# Side-chain substitutions in a minibinder against an immunity protein 35 domain

The target is an immunity protein 35 domain-containing protein from Betaproteobacteria: MTLDLSAAKRLALEYLAEQQAQPGGVPCAIVDSRVVEDNEGWYFAYQSVEFLTTGDINASLVGNWPVFVSRDGLRVGPRRPDKLR

The starting design is a 94-residue minibinder: SVESNADFSKLSAEKLAKDIEKLVKKIEKQSDISDDDKEILELFKKAVKAAKKDKSEAEKILEEIKKHHEKNGDDSNEFLIEVLIELLANLIAQ

A model of the two together, with the target as the first chain:
């Protein structure tokens, strides 16, 4: 079974919601213009909602690798895109 | 372009320069920062200094930043680098 983009994004949002529920977590949103796809799946870059809505750089997240979602949906979590090819 | 509701064109030159410098420092503090990010962040520091004295020099550095960004693919800070580019463009436009 192979996901489409919209199903993969839903899994990425579920992952982010679980992370946001942890102590110290903040609300996050996917940056739709930065979604990347390769042969293994999709990479969903994200940022804090506060930074995206206000521009307050103190609220920005740094060093946060995208949420990767595999095409079968069985692997979800942070992963560095291999884009230097 | 950046997907956000923030409008940087309304910020003062002082606020823009401070925001660029703060975000550069925040990214620099990463323990595993890439060499590409180090290079482009140094260019941002040079451009902010130039914008205070010589907008033509700052524009040249901004073009160098854009070329560097286009060539160096995705990394964990790619979106924030695009935000920095927008902030710098607005600073120069003052």
């Amino acid at each position: 079974m192979t996901l489409d983009l919209s199903a993969a994004k839903r899994l990425a949002l579920e992952y982010l919601a679980e992370q946001q529920a942890q102590p110290g977590g903040v609300p996050c949103a996917i940056v739709d213009s930065r979604v990347v796809e390769d042969n293994e799946g999709w990479y969903f870059a994200y940022q804090s909602v506060e930074f995206l809505t206000t521009g307050d750089i103190n609220a920005s997240l740094v060093g946060n690798w995208p949420v990767f979602v595999s095409r079968d949906g069985l692997r979800v979590g942070p992963r560095r895109p291999d884009k230097l090819r | 372009s950046v997907e956000s509701n923030a409008d940087f064109s309304k910020l003062s030159a002082e606020k823009l320069a401070k925001d660029i410098e703060k975000l550069v420092k925040k990214i620099e503090k990463q323990s595993d920062i890439s060499d590409d990010d180090k290079e482009i962040l140094e260019l941002f520091k040079k451009a902010v200094k130039a914008a205070k004295k010589d907008k033509s020099e700052a524009e040249k550095i901004l073009e160098e930043i854009k070329k560097h960004h286009e060539k160096n693919g995705d990394d964990s800070n790619e979106f924030l680098i695009e935000v920095l580019i927008e902030l710098l463009a607005n600073l120069i436009a003052q």

The binder's helix 4 rests on target Val31, Phe51, Leu52 and Val62, and offers two glutamates to target Arg34. Helix 1 covers the target stretch from Ile57 to Val62. The loop before helix 4 meets target Gly63, Trp65 and Lys83, while the N-terminal tail runs past target Asp32 and Leu52. All structures and binding outcomes here are computed, not measured. Each trial starts from the parent, the best design so far.

## Helix 4 and its approach loop

Trial 1 changes aspartate 74 to glutamate and valine 83 to leucine, a pair predicted to be detrimental to binding. The longer side chains keep their respective partners, target Lys83 and Phe51, but the tail loses contacts with target Ser33 and Leu52. The added bulk may shift how the binder sits.

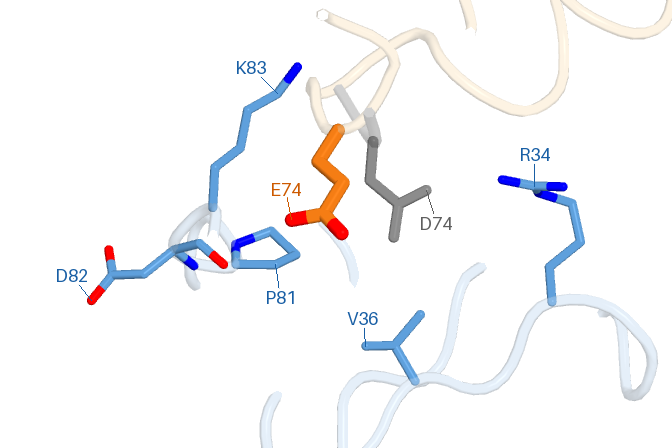
Aspartate 74 to glutamate near target Pro81 and Lys83, with the old side chain gray, the new one orange and target residues blue. Each close-up shows one of several predicted models, with close polar atoms joined by dashes; the text goes by what most predictions agree on, which may be fewer bonds.

Trial 2 changes aspartate 75 to threonine and glutamate 82 to aspartate. In this model the design appears to bind better, and it becomes the parent. Position 75 only grazes target Trp65 either way. Binder Asp82 stops packing against target Arg34 but keeps the salt bridge. A shorter acid may have less motion to lose on binding, though either substitution could be responsible.

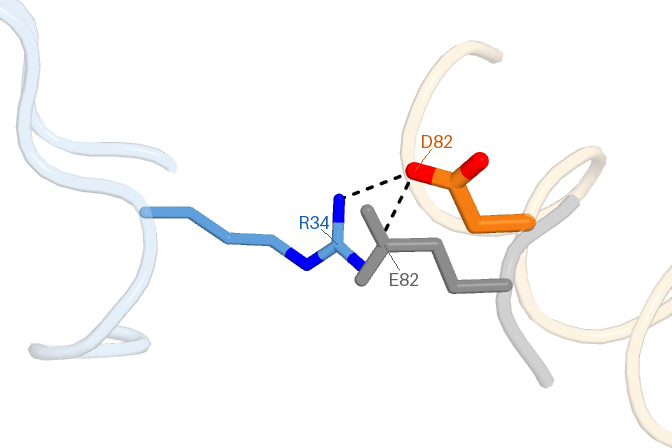
Glutamate 82 to aspartate beside target Arg34.

## Helix 1 and the flanking loops

Trial 3, glutamate 3 to aspartate with aspartate 19 to threonine, reduces predicted affinity. Binder Glu3 only brushes target Leu52, whereas Asp3 sits near target Asp32, where like charges may repel. Position 19 stays at the fringe of target Ile57.

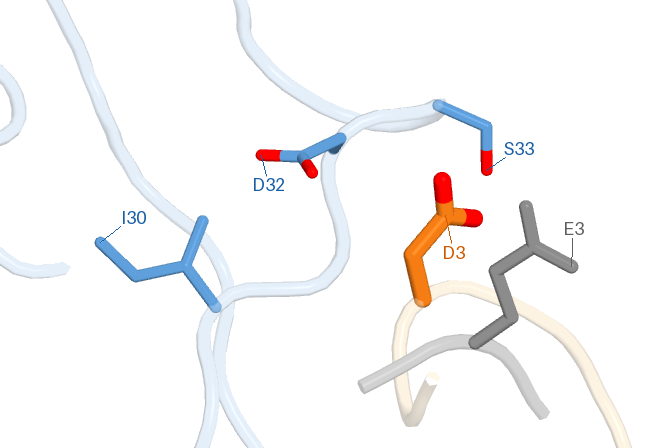
Glutamate 3 to aspartate near target Ile30, Asp32 and Ser33.

Assuming the binder acquires aspartate 19 to glutamate and serine 76 to threonine, as in trial 4, the complex is expected to be less stable. Binder Glu19 now packs against target Ile57, and Thr76 adds target Asn64 to the Gly63 and Trp65 that serine touches. These fuller contacts do not explain the loss.

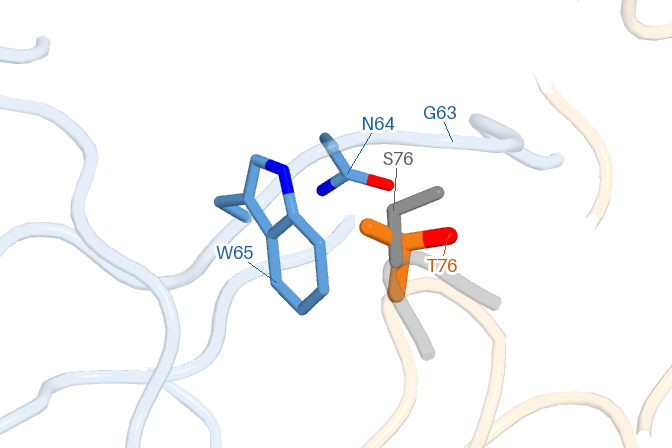
Serine 76 to threonine beside target Gly63, Asn64 and Trp65.

If lysine 22 to arginine and threonine 75 to glutamine are introduced, as in trial 5, binding is predicted to weaken greatly. Position 22 still lies against target Ile57, position 75 still skims target Trp65, and binder Asp74 gains contact with target Pro81. Both new side chains are larger, but no contact accounts for such a drop.

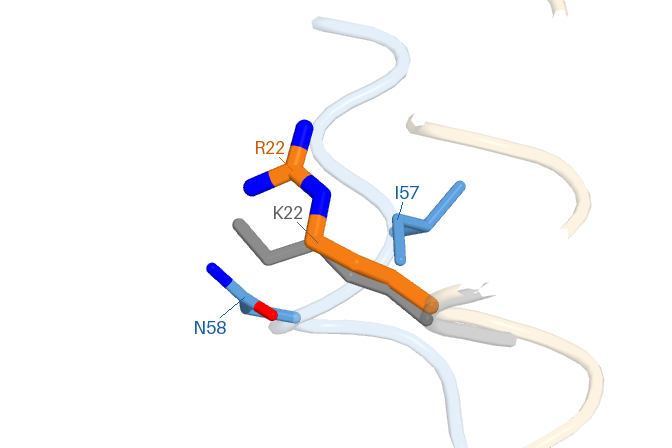
Lysine 22 to arginine beside target Ile57 and Asn58.

## The N-terminal tail and the end of helix 3

Trial 6, serine 1 to threonine with glycine 73 to glutamate, is modelled as detrimental to binding. Binder Thr1 keeps a hydrogen bond to target Asp32 and adds one to target Lys9, while Glu73 hardly reaches the target. However, binder Ser76 and Asn77 lose their hold on the target's Gly63 and Trp65 patch. Glycine may permit a loop shape that glutamate disfavors.

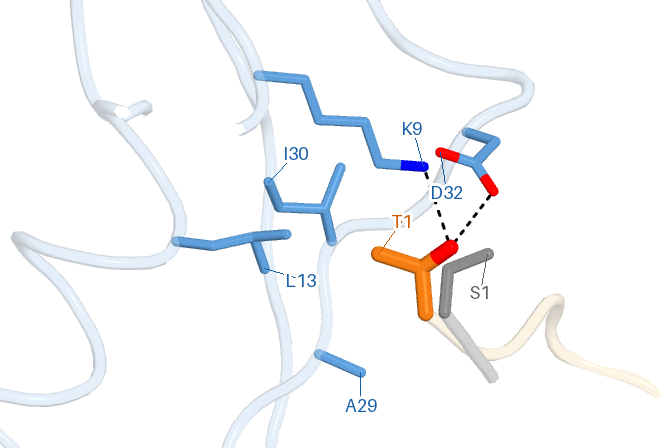
Serine 1 to threonine near target Lys9, Ile30 and Asp32.

In trial 7, valine 2 to alanine and lysine 71 to phenylalanine appear to leave the modelled binder no better or worse. Position 2 trades packing against target Ala29 for a backbone hydrogen bond with target Ile30. Position 71 goes from no lasting contact to grazing target Arg85, probably too little to bury the ring. The parent stays.

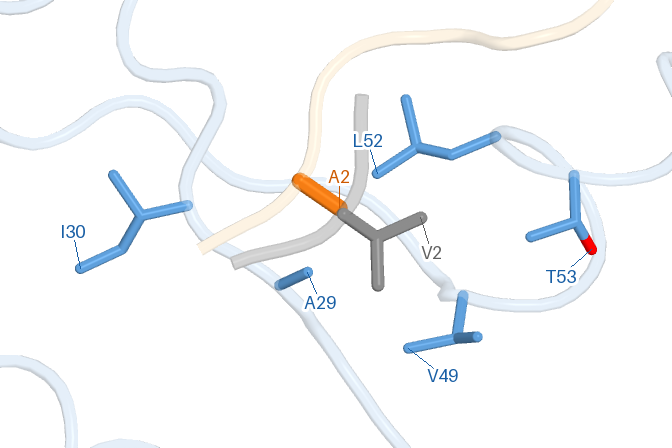
Valine 2 to alanine near target Ala29 and Ile30.

Trial 8, histidine 69 to leucine with serine 76 to threonine, lowers computed affinity. Neither residue at 69 engages the target, while Thr76 keeps target Trp65 and loses target Gly63. Threonine 76 now features in two unfavorable pairs, suggesting that its branched side chain suits this loop poorly, although it is not tested alone.

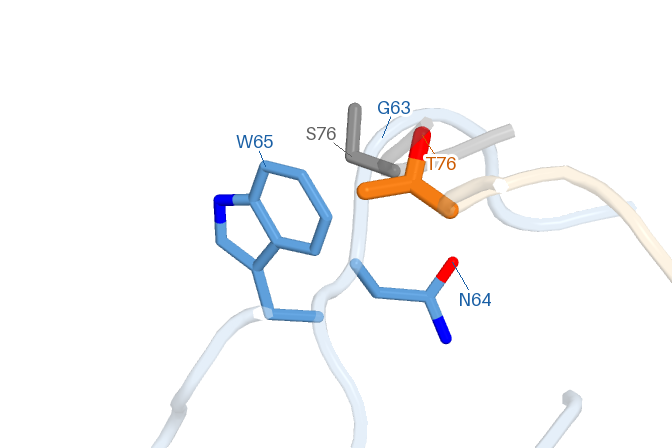
Serine 76 to threonine with target Gly63, Asn64 and Trp65.

With valine 2 to isoleucine and glutamate 3 to aspartate, the trial 9 complex is predicted to be about as stable as before, and the parent stays. Position 2 exchanges packing against target Ala29 for glancing contacts, and position 3 still just brushes target Leu52. This time Asp3 shows no close approach to target Asp32, so any cost it carries seems to depend on context.

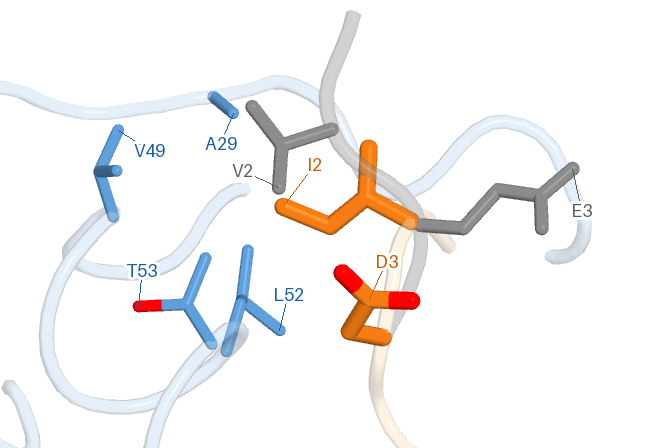
Valine 2 to isoleucine and glutamate 3 to aspartate near target Ala29, Leu52 and Thr53.

## The hydrophobic face of helix 4

If leucine 23 to isoleucine and phenylalanine 79 to arginine are introduced, as in trial 10, binding is expected to weaken sharply. In the parent, Leu23 touches target Ile57, and Phe79 lies among target Val31, Arg34, Gln47, Phe51 and Leu52. The variant cannot be placed reliably, so its contacts are unknown. A positive charge on a largely nonpolar patch beside target Arg34 is a plausible cause.

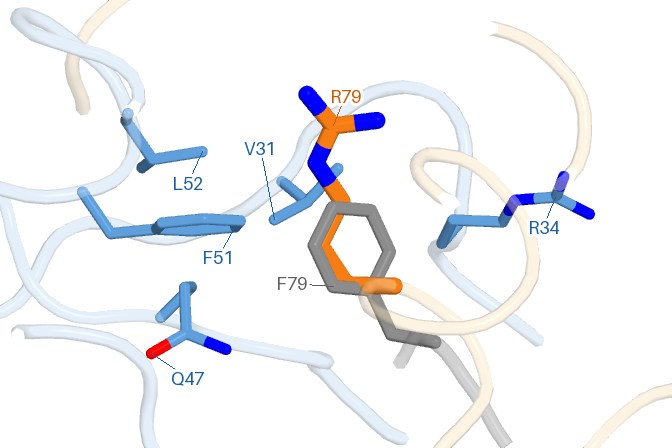
Phenylalanine 79 to arginine, with target Val31, Arg34, Gln47, Phe51 and Leu52.

Trial 11, asparagine 77 to serine with leucine 80 to tyrosine, is predicted to be severely detrimental. The parent's Asn77 hydrogen-bonds to the backbone of target Gly63, and its Leu80 nestles among target Phe51, Ser60 and Val62. Again no trustworthy arrangement emerges. Serine may be too short for that bond, and tyrosine too large for that space.

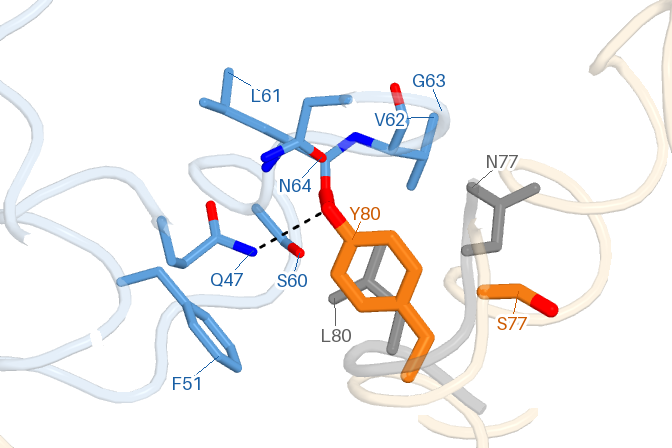
Asparagine 77 to serine and leucine 80 to tyrosine, with target Phe51, Val62 and Gly63.

In trial 12, serine 1 to tyrosine and valine 83 to alanine appear to leave the modelled design worse at binding. Position 1 replaces its hydrogen bond to target Asp32 with packing. Binder Ala83 still meets target Phe51, presumably with less surface. Together with trial 1, this hints that valine is a good size at 83, though both trials carry a second substitution.

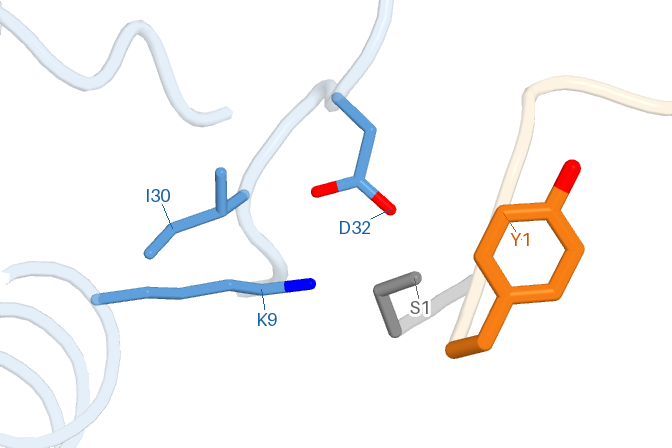
Serine 1 to tyrosine near target Lys9, Ile30 and Asp32.

Trial 13, serine 76 to proline with phenylalanine 79 to valine, greatly enhances predicted affinity, and both are carried forward. Binder Pro76 keeps target Gly63 and Trp65, while Val79 retains only target Val31 and Gln47 from the ring's broad footprint. Binder Lys22 gains a hydrogen bond to target Asn58. Proline may stiffen the entry to helix 4, and valine may let the helix settle more easily, but their shares cannot be separated.

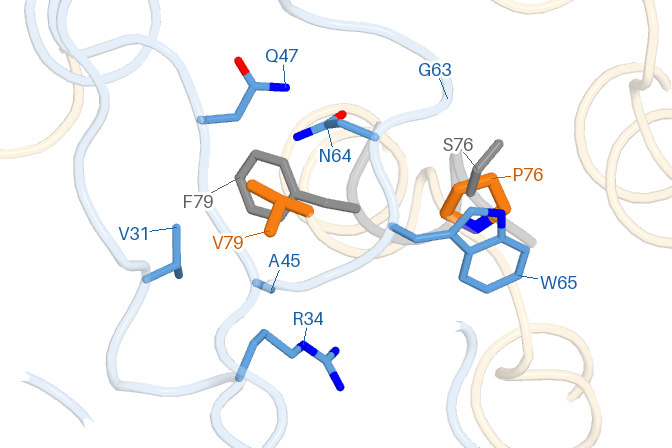
Serine 76 to proline and phenylalanine 79 to valine near target Val31, Gln47, Gly63 and Trp65.

## Helix 1 against the target backbone

Assuming the binder acquires serine 4 to alanine and leucine 23 to arginine, as in trial 14, the complex is expected to be far less stable. Binder Arg23 keeps leucine's contact with target Ile57 and adds hydrogen bonds to the backbone of target Ile57, Asn58 and Ser60. Binder Lys26 already serves those residues, so positive charges may be crowded. Position 4 loses its faint touch on target Leu52, and the backbone bonds from binder Asn5 and Ala6 to that residue disappear.

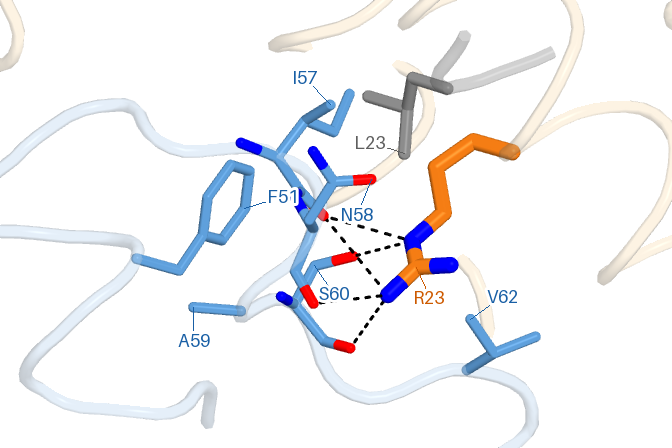
Leucine 23 to arginine near target Ile57, Asn58, Ser60 and Val62.

If valine 2 to isoleucine and lysine 26 to alanine are introduced, as in trial 15, predicted binding weakens. Position 2, previously unengaged, gains target Ala29, Ile30 and Leu52. Binder Ala26 forfeits lysine's hydrogen bonds to target Ile57, Asn58 and Ser60 and scarcely reaches target Val62. That lost network is the likelier cause, since isoleucine 2 belongs to a neutral pair in trial 9.

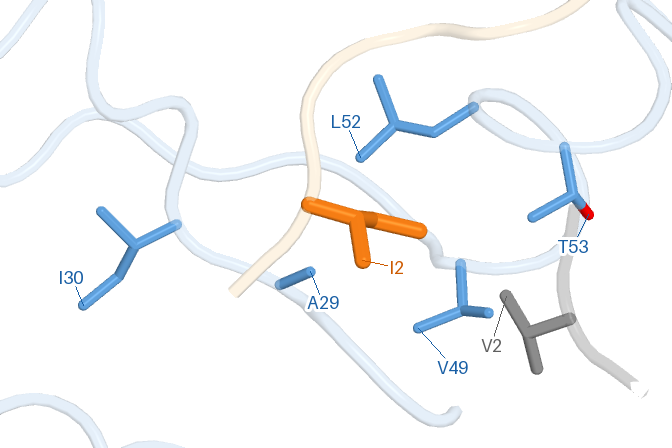
Valine 2 to isoleucine near target Ala29, Ile30 and Leu52, with the old binder laid onto the new pose.

## Acids facing the target's arginines

Trial 16, valine 79 to phenylalanine with aspartate 82 to glutamate, is computed to be strongly detrimental to binding. The restored ring regains target Arg34, Phe51 and Leu52, and Glu82 keeps the salt bridge to target Arg34. Yet binder Ala6 loses its bond to target Leu52, and binder Ile27 leaves target Val62. Since Thr75 and Pro76 remain, at least one of the smaller helix 4 residues evidently matters, perhaps by letting the rest of the interface close.

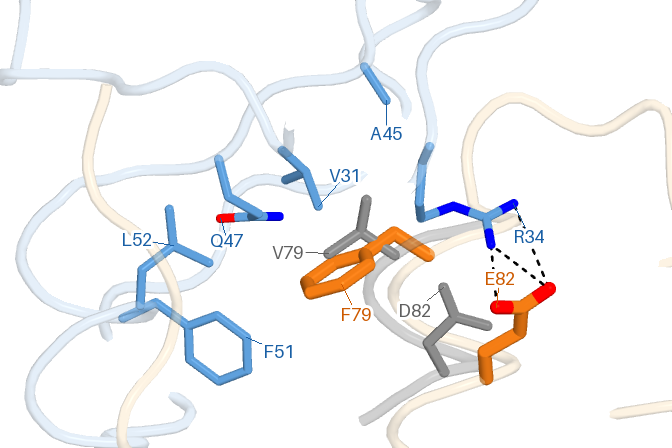
Valine 79 to phenylalanine and aspartate 82 to glutamate near target Val31, Arg34 and Phe51.

In trial 17, phenylalanine 8 to leucine and aspartate 74 to asparagine appear to leave modelled binding about unchanged, and neither is kept. Position 8 loses a marginal contact with target Gly55. Position 74 gives up a salt bridge to target Arg80 for packing against target Trp65 and a hydrogen bond to the backbone of target Pro81, which may compensate.

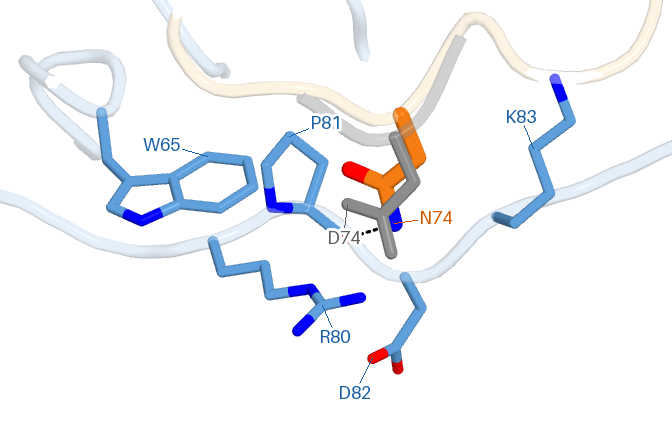
Aspartate 74 to asparagine near target Trp65, Arg80 and Pro81.

Trial 18, serine 4 to leucine with glutamate 78 to tyrosine, greatly reduces predicted affinity. Position 4 goes from skimming target Leu52 to packing against it and target Phe51. Binder Tyr78 touches target Arg34 and Leu84 but cannot form glutamate's salt bridge, and Ala6, Lys22 and Val79 of the binder each lose a contact. The new packing apparently fails to repay these losses.

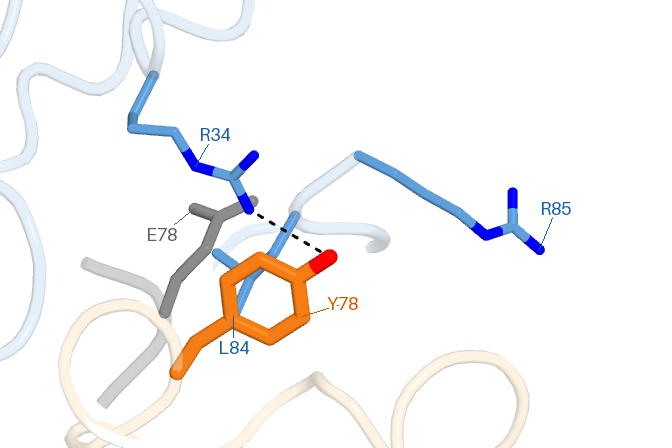
Glutamate 78 to tyrosine near target Arg34, Leu84 and Arg85.

## The whole interface

The best design comes from trial 13. It carries Thr75, Pro76, Val79 and Asp82, and is predicted to bind far better than the start.

Its sequence is: SVESNADFSKLSAEKLAKDIEKLVKKIEKQSDISDDDKEILELFKKAVKAAKKDKSEAEKILEEIKKHHEKNGDTPNEVLIDVLIELLANLIAQ

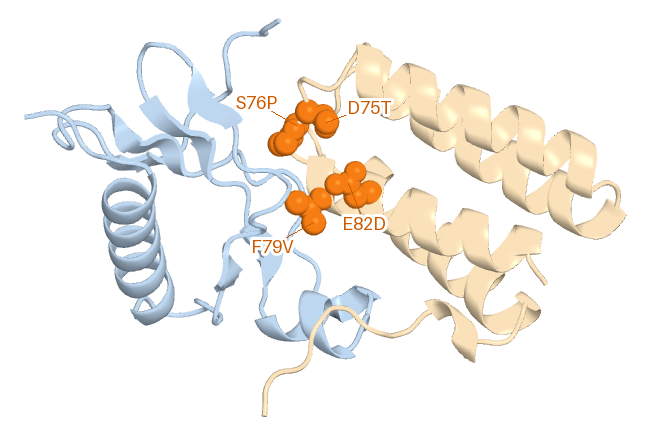
The final complex, with the target pale blue, the binder pale orange and side chains that differ from the start as orange spheres.

The predictions favor a compact aliphatic face on helix 4: Val79 against target Val31 and Gln47, Leu80 against target Phe51 and Val62, and Val83 against target Phe51. Beside it, they favor two acids, Glu78 and the shorter Asp82, paired with target Arg34. In the preceding loop, Pro76 covers target Gly63 and Trp65 while Asn77 bonds to the target backbone. On helix 1, the preferred arrangement has Lys22 and nonpolar Leu23 against target Ile57, with Lys26 donating hydrogen bonds to the target backbone. The tail adds backbone bonds from Asn5 and Ala6 to target Leu52.

As far as paired substitutions can show, the predictions disfavor bulk or positive charge at binder position 79, tyrosine at 78 or 80, arginine at 23, threonine at 76 and trimming Lys26. Extra contacts alone are a poor guide, as the modelled target seems to prefer side chains that fit while leaving the surrounding interface intact.